The target is an acyl carrier protein from Actinomycetes.

Target sequence: MNRDIRAELTRMLSEEMSIAPERVHDDAGLIADLGFDSIAFTMGVVAIEERLGVVVSTERLLGCRTFGDIVAIVEAAGIPA

Starting minibinder sequence: SNLTKFEQFIANYEKKRGSLSISKLEEAVEVFEEAIEALEEADEEDSEFYYELKEDKKSIKDLIERRKNQ

Modelled complex:
């Protein structure tokens, strides 16, 4: 419940894609600002599960426009039912 | 040696994180398949992103077969 998903995802982007952490904001466009391509989106599903233990919907991740959208779906997927 | 874009991504990932198992690579194929289906349902088969997904899925399947045959 008190996980810092945003910080964890920011670290993942910095380490995996060499994105400067200061470029990573909730309103940063994944494609337009951060340069996501097909590999980043699809391998992101695998990486989120491997590093955070959270299973996210591929369809929902593909629907994300901004970094904040990713944070929201990861937080929702990590909440116990 | 010259690697595809996908092979370069995987090589760098595995250098930092350790080898991906065949079952993890098969999971990635499923993720690519789901992405492709989502774009087809959205009628976006003409996008460059869709084409990239199709190419990347093929690259993963080829990698899996090479690793199974080693």
């Amino acid at each position: 419940m008190n996980r810092d998903i945003r910080a964890e995802l920011t670290r993942m982007l910095s380490e995996e894609m060499s994105i400067a952490p200061e470029r990573v904001h909730d309103d940063a466009g994944l494609i337009a600002d951060l340069g996501f391509d097909s590999i980043a989106f699809t391998m992101g599903v695998v990486a989120i599960e491997e590093r955070l233990g959270v299973v996210v919907s591929t369809e929902r991740l593909l629907g994300c426009r901004t970094f904040g959208d990713i944070v929201a779906i990861v937080e929702a997927a990590g909440i116990p039912a | 040696s010259n690697l595809t874009k996908f092979e370069q991504f995987i090589a760098n990932y595995e250098k930092k994180r350790g080898s991906l198992s065949i079952s993890k690579l098969e999971e990635a194929v499923e993720v690519f398949e789901e992405a492709i289906e989502a774009l087809e349902e959205a009628d976006e088969e003409d996008s460059e992103f869709y084409y990239e997904l199709k190419e990347d899925k093929k690259s993963i399947k080829d990698l899996i077969e090479r690793r199974k045959n080693q």

All structures here are computed, and the effects on binding are predictions drawn from them that no experiment has checked.

The first candidate makes two changes to the binder, F6R and L53F. Phe6, in helix 1, rests against the target's Ile39, and Leu53, in helix 3, against the target's Ser38. Predicted affinity falls, so the starting design remains the current lead. The model finds no reliable placement for this candidate. Either a charge beside a nonpolar side chain or a bulky ring in a tight space could be responsible.

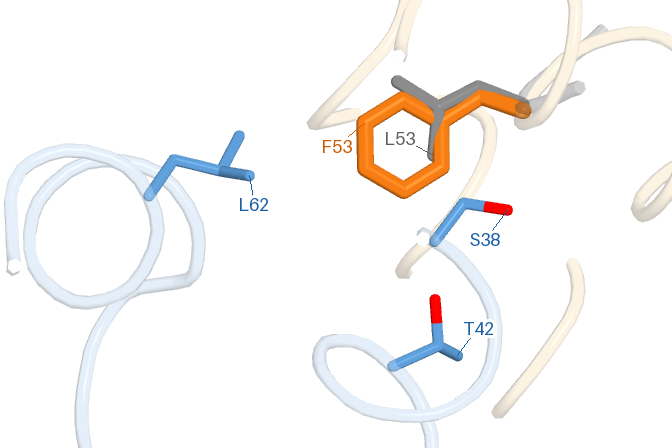
L53F is shown with target residues Ser38, Thr42 and Leu62, with the old side chain in gray, the new one in orange and the target's residues in blue. Throughout, dashed lines are the polar contacts of just the one model drawn; the text counts only contacts that most of the models share.

A35D replaces a helix 2 alanine whose methyl group meets the target's Leu62. The predicted effect is negative, and the change is dropped. No dependable complex emerges, but a carboxylate pressed against leucine would probably lose water without gaining a polar partner.

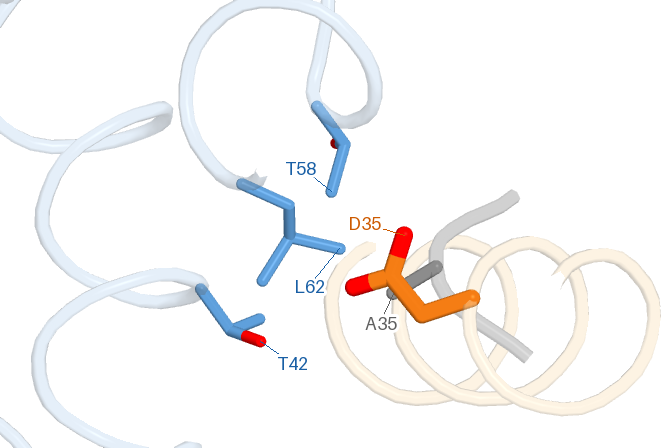
A35D is shown with the target's Thr42, Thr58 and Leu62.

In helix 3, F49K swaps out a ring that lies against the target's Ser38, Phe41 and Leu62. Predicted affinity falls, and Phe49 stays. The new pose is uncertain, though a flexible, charged lysine seems a poor substitute for a flat ring on this largely nonpolar patch.

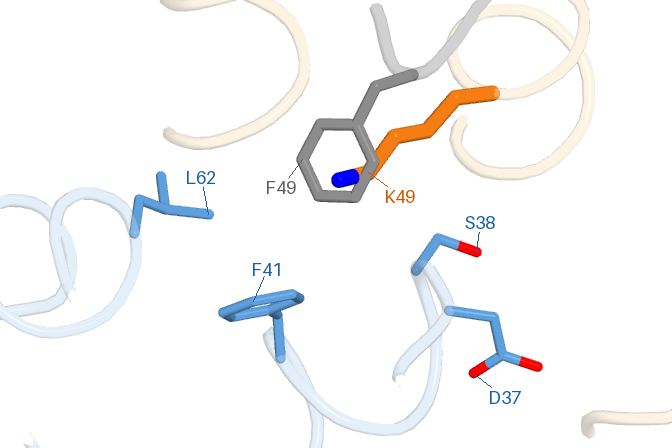
F49K appears beside the target's Asp37, Ser38, Phe41 and Leu62.

V31L and E52N come together. The binder's Val31, in helix 2, sits against the target's Thr42, Val45 and Thr58, while Glu52, in helix 3, only grazes the target's Asp37 and Ser38. The pair has a negative predicted effect and is set aside. Leucine may be too long for the space valine fills, but there is no trustworthy pose, and neither change can be singled out.

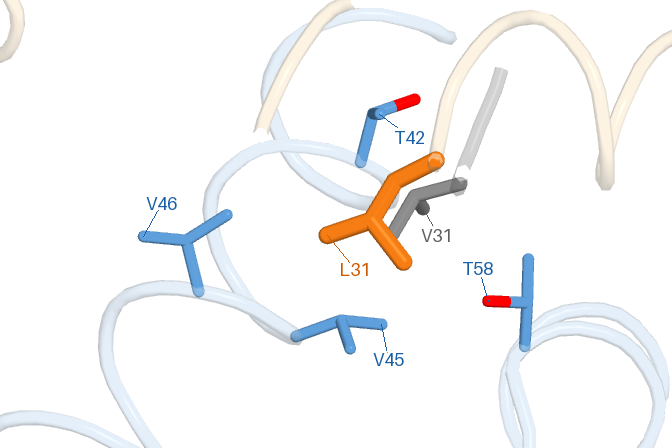
V31L is drawn among the target's Thr42, Val45, Val46 and Thr58.

E52R reverses the charge of that same glutamate at the edge of the target's Asp37 and Ser38. Predicted affinity falls, leaving the current lead as it is. Arginine near an aspartate might look attractive, yet the model cannot place this binder with confidence, and the cause remains open.

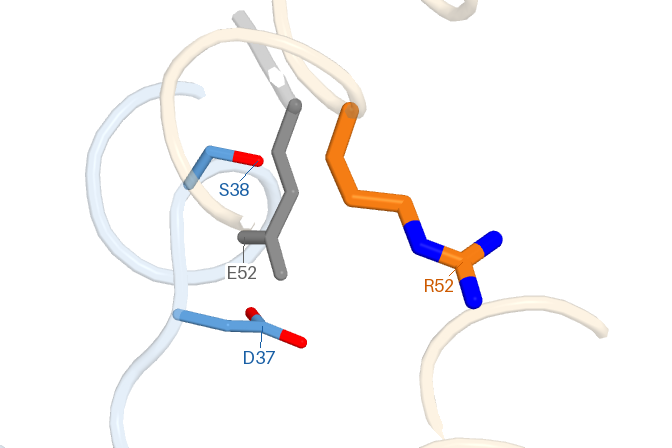
E52R is shown near the target's Asp37 and Ser38.

F6G removes the helix 1 ring that leans on the target's Ile39. Predicted affinity rises, and this candidate becomes the current lead. Gly6 hardly reaches Ile39, but the binder's Phe32 now meets the target's Ser38 and Ile39, and its Leu20 meets the target's Met43. The binder's Arg17 also stops pressing on the like-charged Arg51 of the target. Removing the ring probably lets the binder settle differently, which suggests that a side chain can make a contact and still obstruct a better fit.

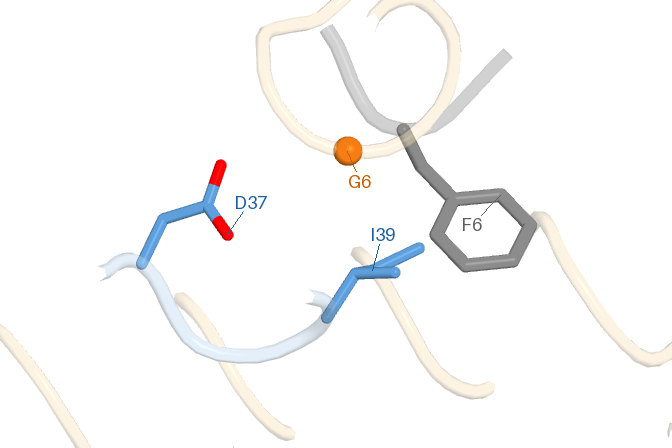
F6G is shown with the target's Asp37 and Ile39, with the old binder laid onto the new pose.

With Gly6 carried forward, A35V enlarges the alanine facing the target's Leu62. Predicted affinity falls sharply, so Ala35 is kept. Valine still touches Leu62, but the binder's Phe49 loses its contact with that leucine, and the binder's Lys24 loses its salt bridge to the target's Glu50. The branched side chain seems to act as a wedge, even though its nonpolar chemistry suits the patch.

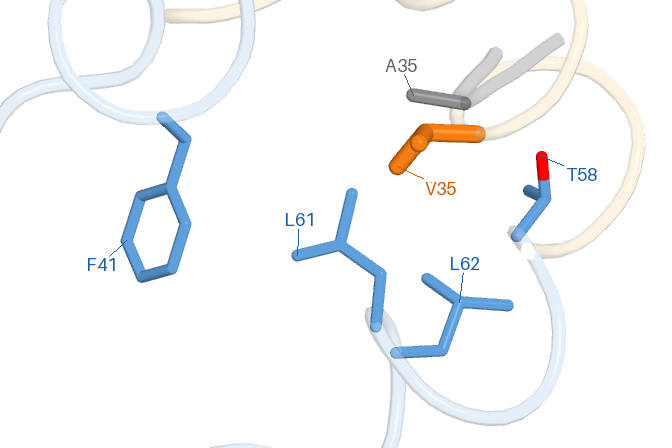
A35V appears with the target's Phe41, Thr58, Leu61 and Leu62.

The next candidate combines F49Y and E52H in helix 3. In the current lead, Phe49 covers the target's Asp37, Ser38, Phe41 and Leu62, and Glu52 hydrogen-bonds with that serine. The predicted effect is strongly negative, and both changes are discarded. No convincing pose results. Burying the tyrosine hydroxyl or disturbing the bonds to the serine could each be costly.

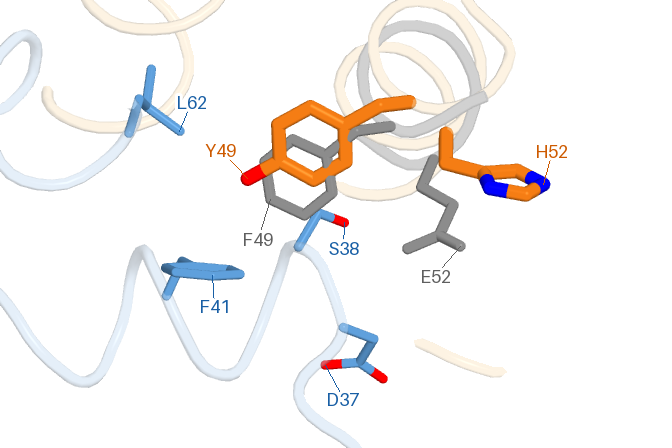
F49Y and E52H are shown with the target's Asp37, Ser38, Phe41 and Leu62.

E27R reverses the charge of a helix 2 glutamate that just brushes the target's Val46. The predicted effect is positive, making this the current lead. Arg27 lies along Val46 and forms a salt bridge with the target's Glu49, while the binder's Arg17 regains one with the target's Glu16. The likely benefit is that an acid near an acidic surface gives way to a complementary charge, on a stalk long enough to cover the valine too.

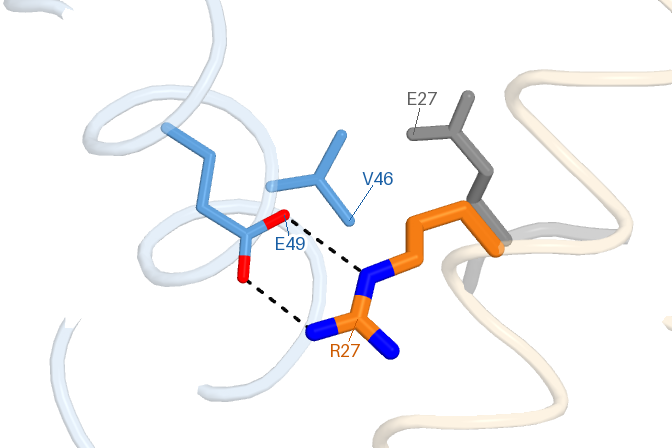
E27R is drawn beside the target's Val46 and Glu49.

Building on Gly6 and Arg27, I10F alters a helix 1 isoleucine that contacts the target's Ile39. Predicted affinity is essentially unchanged, and Ile10 stays. Phenylalanine touches the same residue, while the binder's Tyr13 slips off the target's Glu16. There appears to be room for a ring here, but it finds no additional partner.

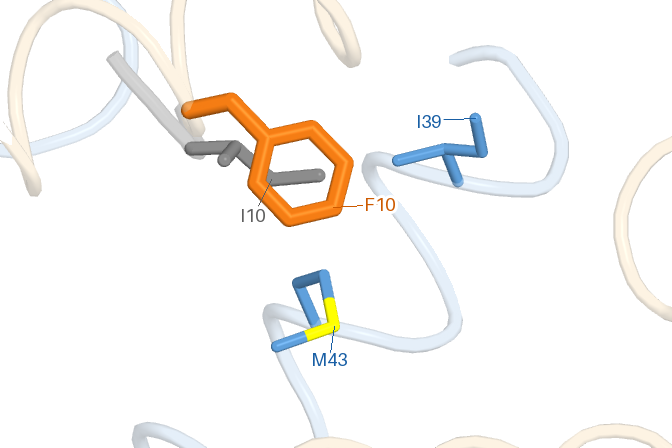
I10F is shown with the target's Ile39 and Met43.

R17K exchanges one basic residue for another in helix 1, where Arg17 pairs with the target's Glu16 and lies near the target's Arg51. The predicted effect is neutral, so the current lead stands. Lys17 rests on Glu16 without the salt bridge and is still close to Arg51. A new hydrogen bond from the binder's Tyr13 to Glu16 may make up the difference.

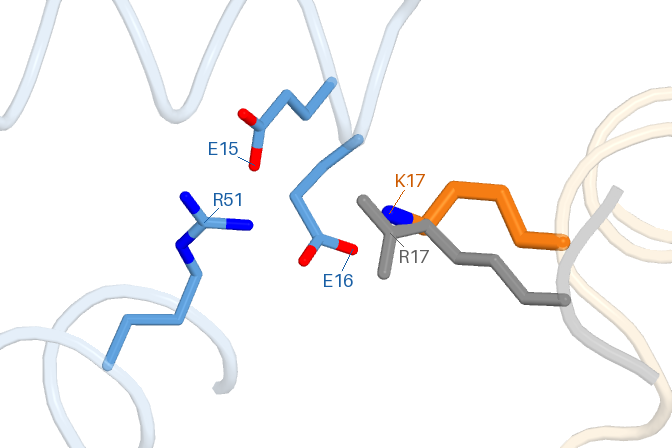
R17K appears with the target's Glu15, Glu16 and Arg51, with the old binder overlaid on the new pose.

F32Y adds a hydroxyl to the helix 2 ring that spans the target's Ser38, Ile39 and Thr42. Predicted affinity falls, and Phe32 is retained. Tyrosine keeps only the contact with Thr42, suggesting that the ring has to shift to accommodate its polar tip.

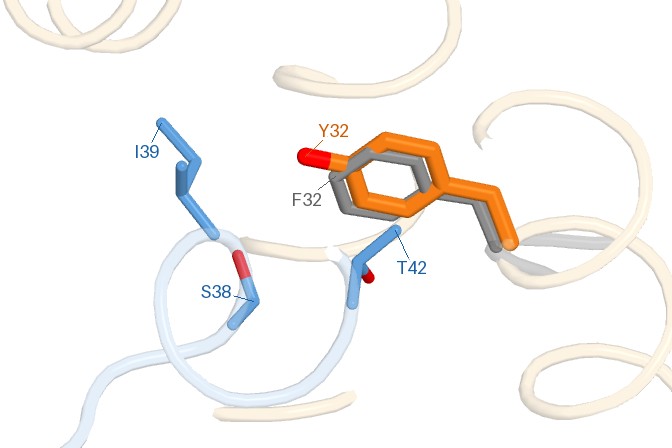
F32Y is shown against the target's Ser38, Ile39 and Thr42.

In helix 1, N12D replaces an asparagine that touches the target's Glu16 and hydrogen-bonds to its backbone and to the target's Ser18. Predicted affinity holds about level, and the change is not adopted. Asp12 makes no lasting contact, but the binder's Tyr13 and Lys16 form hydrogen bonds to Glu16 and Ser18 respectively, perhaps compensating for the loss.

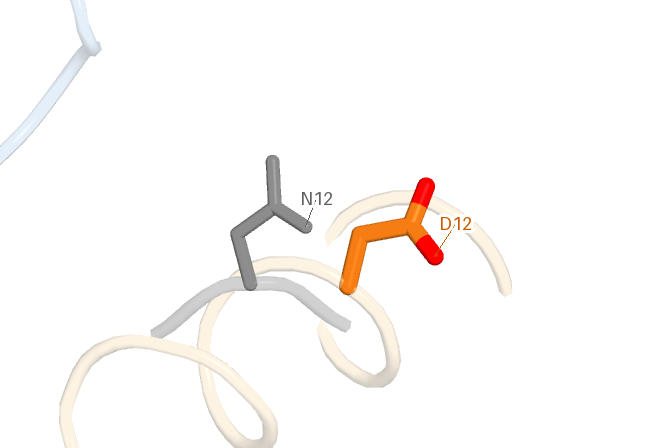
N12D is shown with the old binder laid onto the new pose and no target residue close enough to draw.

A35K puts a long, charged side chain in place of the alanine against the target's Leu62. The predicted effect is large and negative, and the current lead is kept. Lys35 lies on the target's Phe41 instead. Nearby, the binder's Leu39 loses Leu62, and its Ala38 moves from the target's Glu59 onto that leucine. Since acidic, nonpolar and basic replacements all do worse than alanine, lack of space is the simplest explanation.

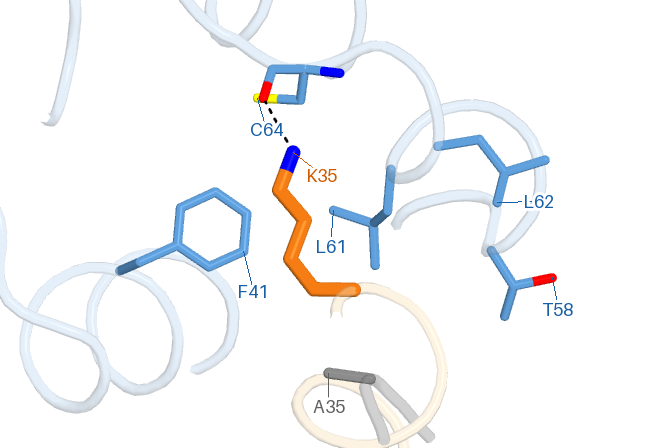
A35K is drawn with the target's Phe41, Thr58, Leu61, Leu62 and Cys64.

F32D and D56I are tried as a pair. Phe32 covers the target's Ser38, Ile39 and Thr42, while Asp56, in helix 3, hydrogen-bonds to that serine and touches the isoleucine. Predicted affinity falls, so neither is carried forward. Asp32 reaches only Thr42, now with a hydrogen bond, and Ile56 touches Ser38 without one. The binder's Arg17 also loses its salt bridge. Reduced cover over Ile39 is a plausible cause, and both changes share in it.

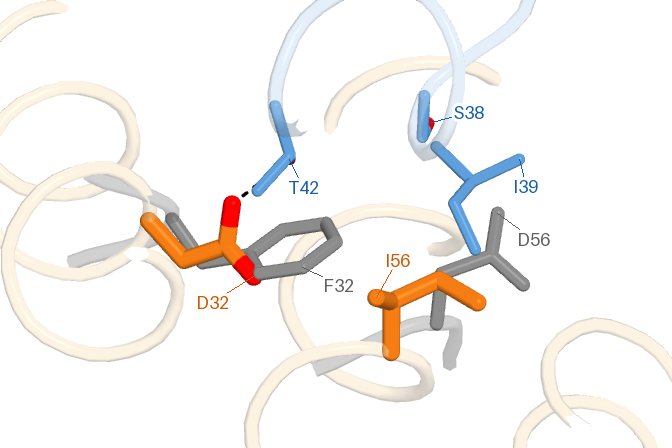
F32D and D56I appear with the target's Ser38, Ile39 and Thr42.

Another candidate joins L20I with I60F. Leu20, in a binder loop, contacts the target's Met43, whereas Ile60, in helix 3, has no consistent partner. Predicted affinity rises substantially, and the pair enters the current lead. Ile20 only skims Met43, but Phe60 lies across the target's Ile39 and Met43. The binder's Ile10 also reaches Met43, and its Lys5 hydrogen-bonds to the backbone of the target's Met17. The ring plausibly completes a nonpolar cluster, although neither change is tested alone.

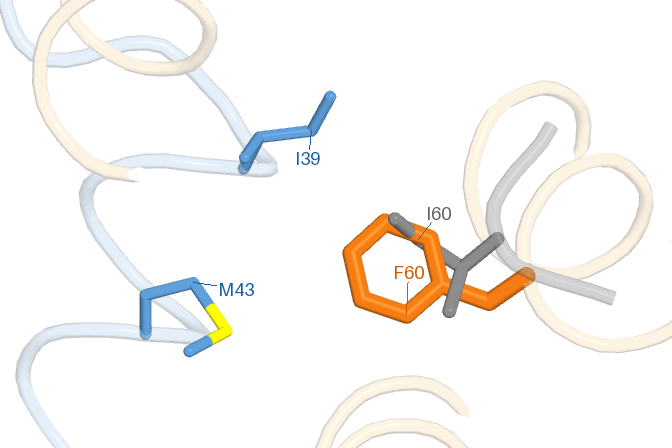
I60F is shown with the target's Ile39 and Met43.

Y13R and A28V alter two lightly engaged positions in this lead. Tyr13, in helix 1, grazes the target's Glu16 and Glu50, and Ala28, in helix 2, is just within reach of the target's Thr42, Met43 and Val46. The predicted effect is negative, and both are left behind. Arg13 gains a salt bridge to Glu16, and Val28 settles against Met43 and Val46. However, the binder's Thr4 loses its hydrogen bond to the target's Asp37, and its Lys5 moves from the target's Met17 to Asp37 and Ile39. The local gains may come at the price of displacing helix 1.

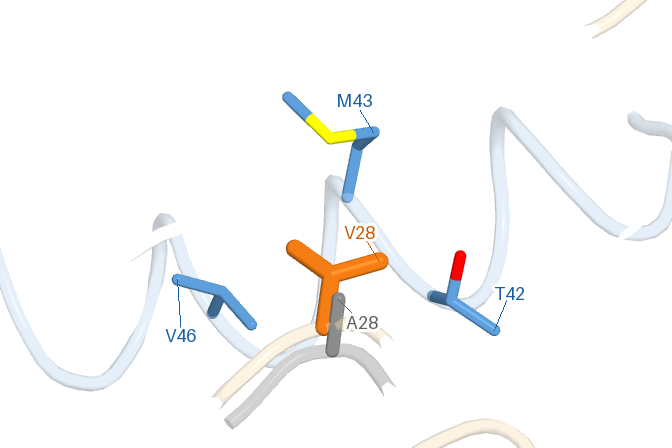
A28V is drawn with the target's Thr42, Met43 and Val46.

F9N comes with A28G. Phe9, in helix 1, lies against the target's Glu16, Met17, Met43 and Gly44 and shares a backbone hydrogen bond with Glu16, while Ala28 skims the target's Thr42, Met43 and Val46. Predicted affinity falls, and the current lead stays. Gly28 keeps the same faint contacts, but Asn9 merely brushes the target's Ile39. The binder's Tyr13 moves onto Ile39 and Met43, and its Thr4 and Lys5 lose their hydrogen bonds. Loss of the ring is a likely cause, though glycine may also loosen helix 2.

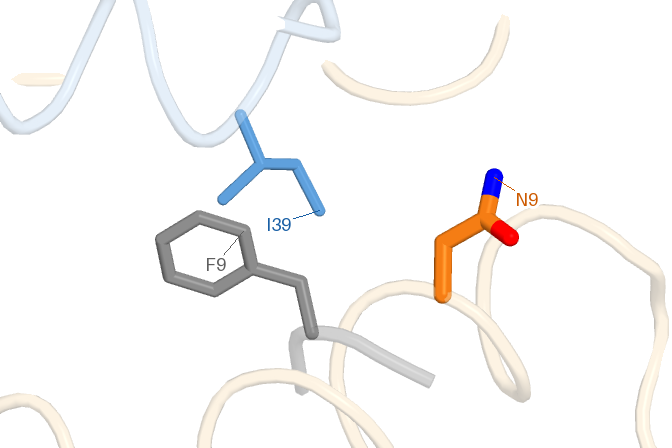
F9N appears near the target's Ile39, with the old binder overlaid on the new pose.

N12D is now applied to the lead carrying Ile20 and Phe60. Here Asn12 touches the target's Glu16 and hydrogen-bonds to the target's Ser18 and the backbones of its Glu15 and Glu16. Predicted affinity scarcely moves, and Asn12 is kept. Aspartate again has no stable contact. The binder's Thr4 lets go of the target's Asp37, while its Lys5 leaves the target's Met17 for a salt bridge with that aspartate. This polar edge seems to allow alternative arrangements of similar worth.

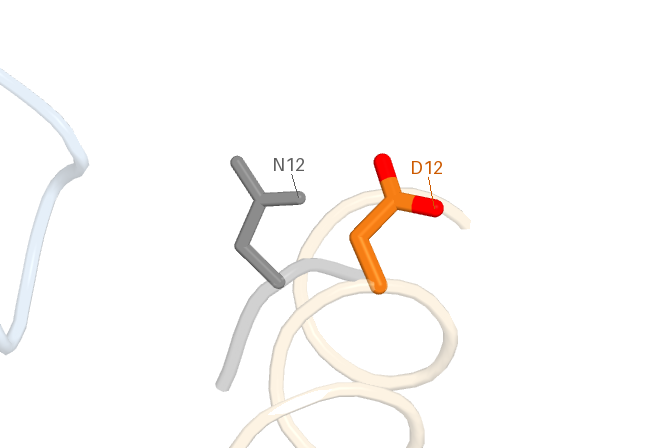
N12D is shown with the old binder superimposed on the new pose and no target residue near enough to be drawn.

The best design overall carries F6G, L20I, E27R and I60F. Its predicted affinity is far above that of the start, and its interface is modeled with confidence.

Final sequence: SNLTKGEQFIANYEKKRGSISISKLERAVEVFEEAIEALEEADEEDSEFYYELKEDKKSFKDLIERRKNQ

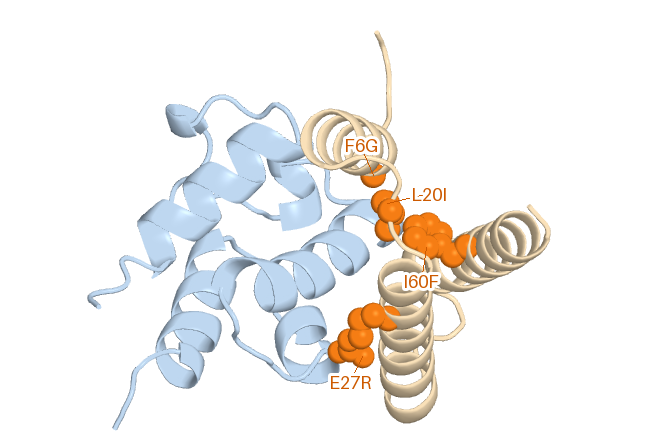
The whole final complex is shown with the target in pale blue, the binder in pale orange and the side chains that differ from the start as orange spheres.

The predictions favor a binder that covers the target's Ile39 and Met43 with nonpolar side chains, supplied here by Phe9, Ile10, Phe32 and Phe60, the last introduced together with Ile20. They also favor Phe49 over the target's Phe41 and Leu62. Around these contacts, small size seems to matter: the preferred binder has Gly6 near the target's Ile39, Ala35 against its Leu62 and Val31 against its Thr42 and Val45.

Among polar contacts, the models favor basic residues facing the target's acids, with the binder's Arg27, Lys24 and Lys16 paired to Glu49, Glu50 and the Glu15–Glu16 stretch, respectively. The binder's Glu52 and Asp56 hydrogen-bond to the target's Ser38, with Leu53 alongside. Binder positions 10, 12 and 17 tolerate the similar residues tried there, with no predicted gain.

What the predictions discourage most clearly is enlarging the binder's Ala35 or bringing polar or charged groups into positions 32 and 49. They also caution against judging a change by its own contacts alone, since a new contact can accompany a poorer fit across the rest of the interface.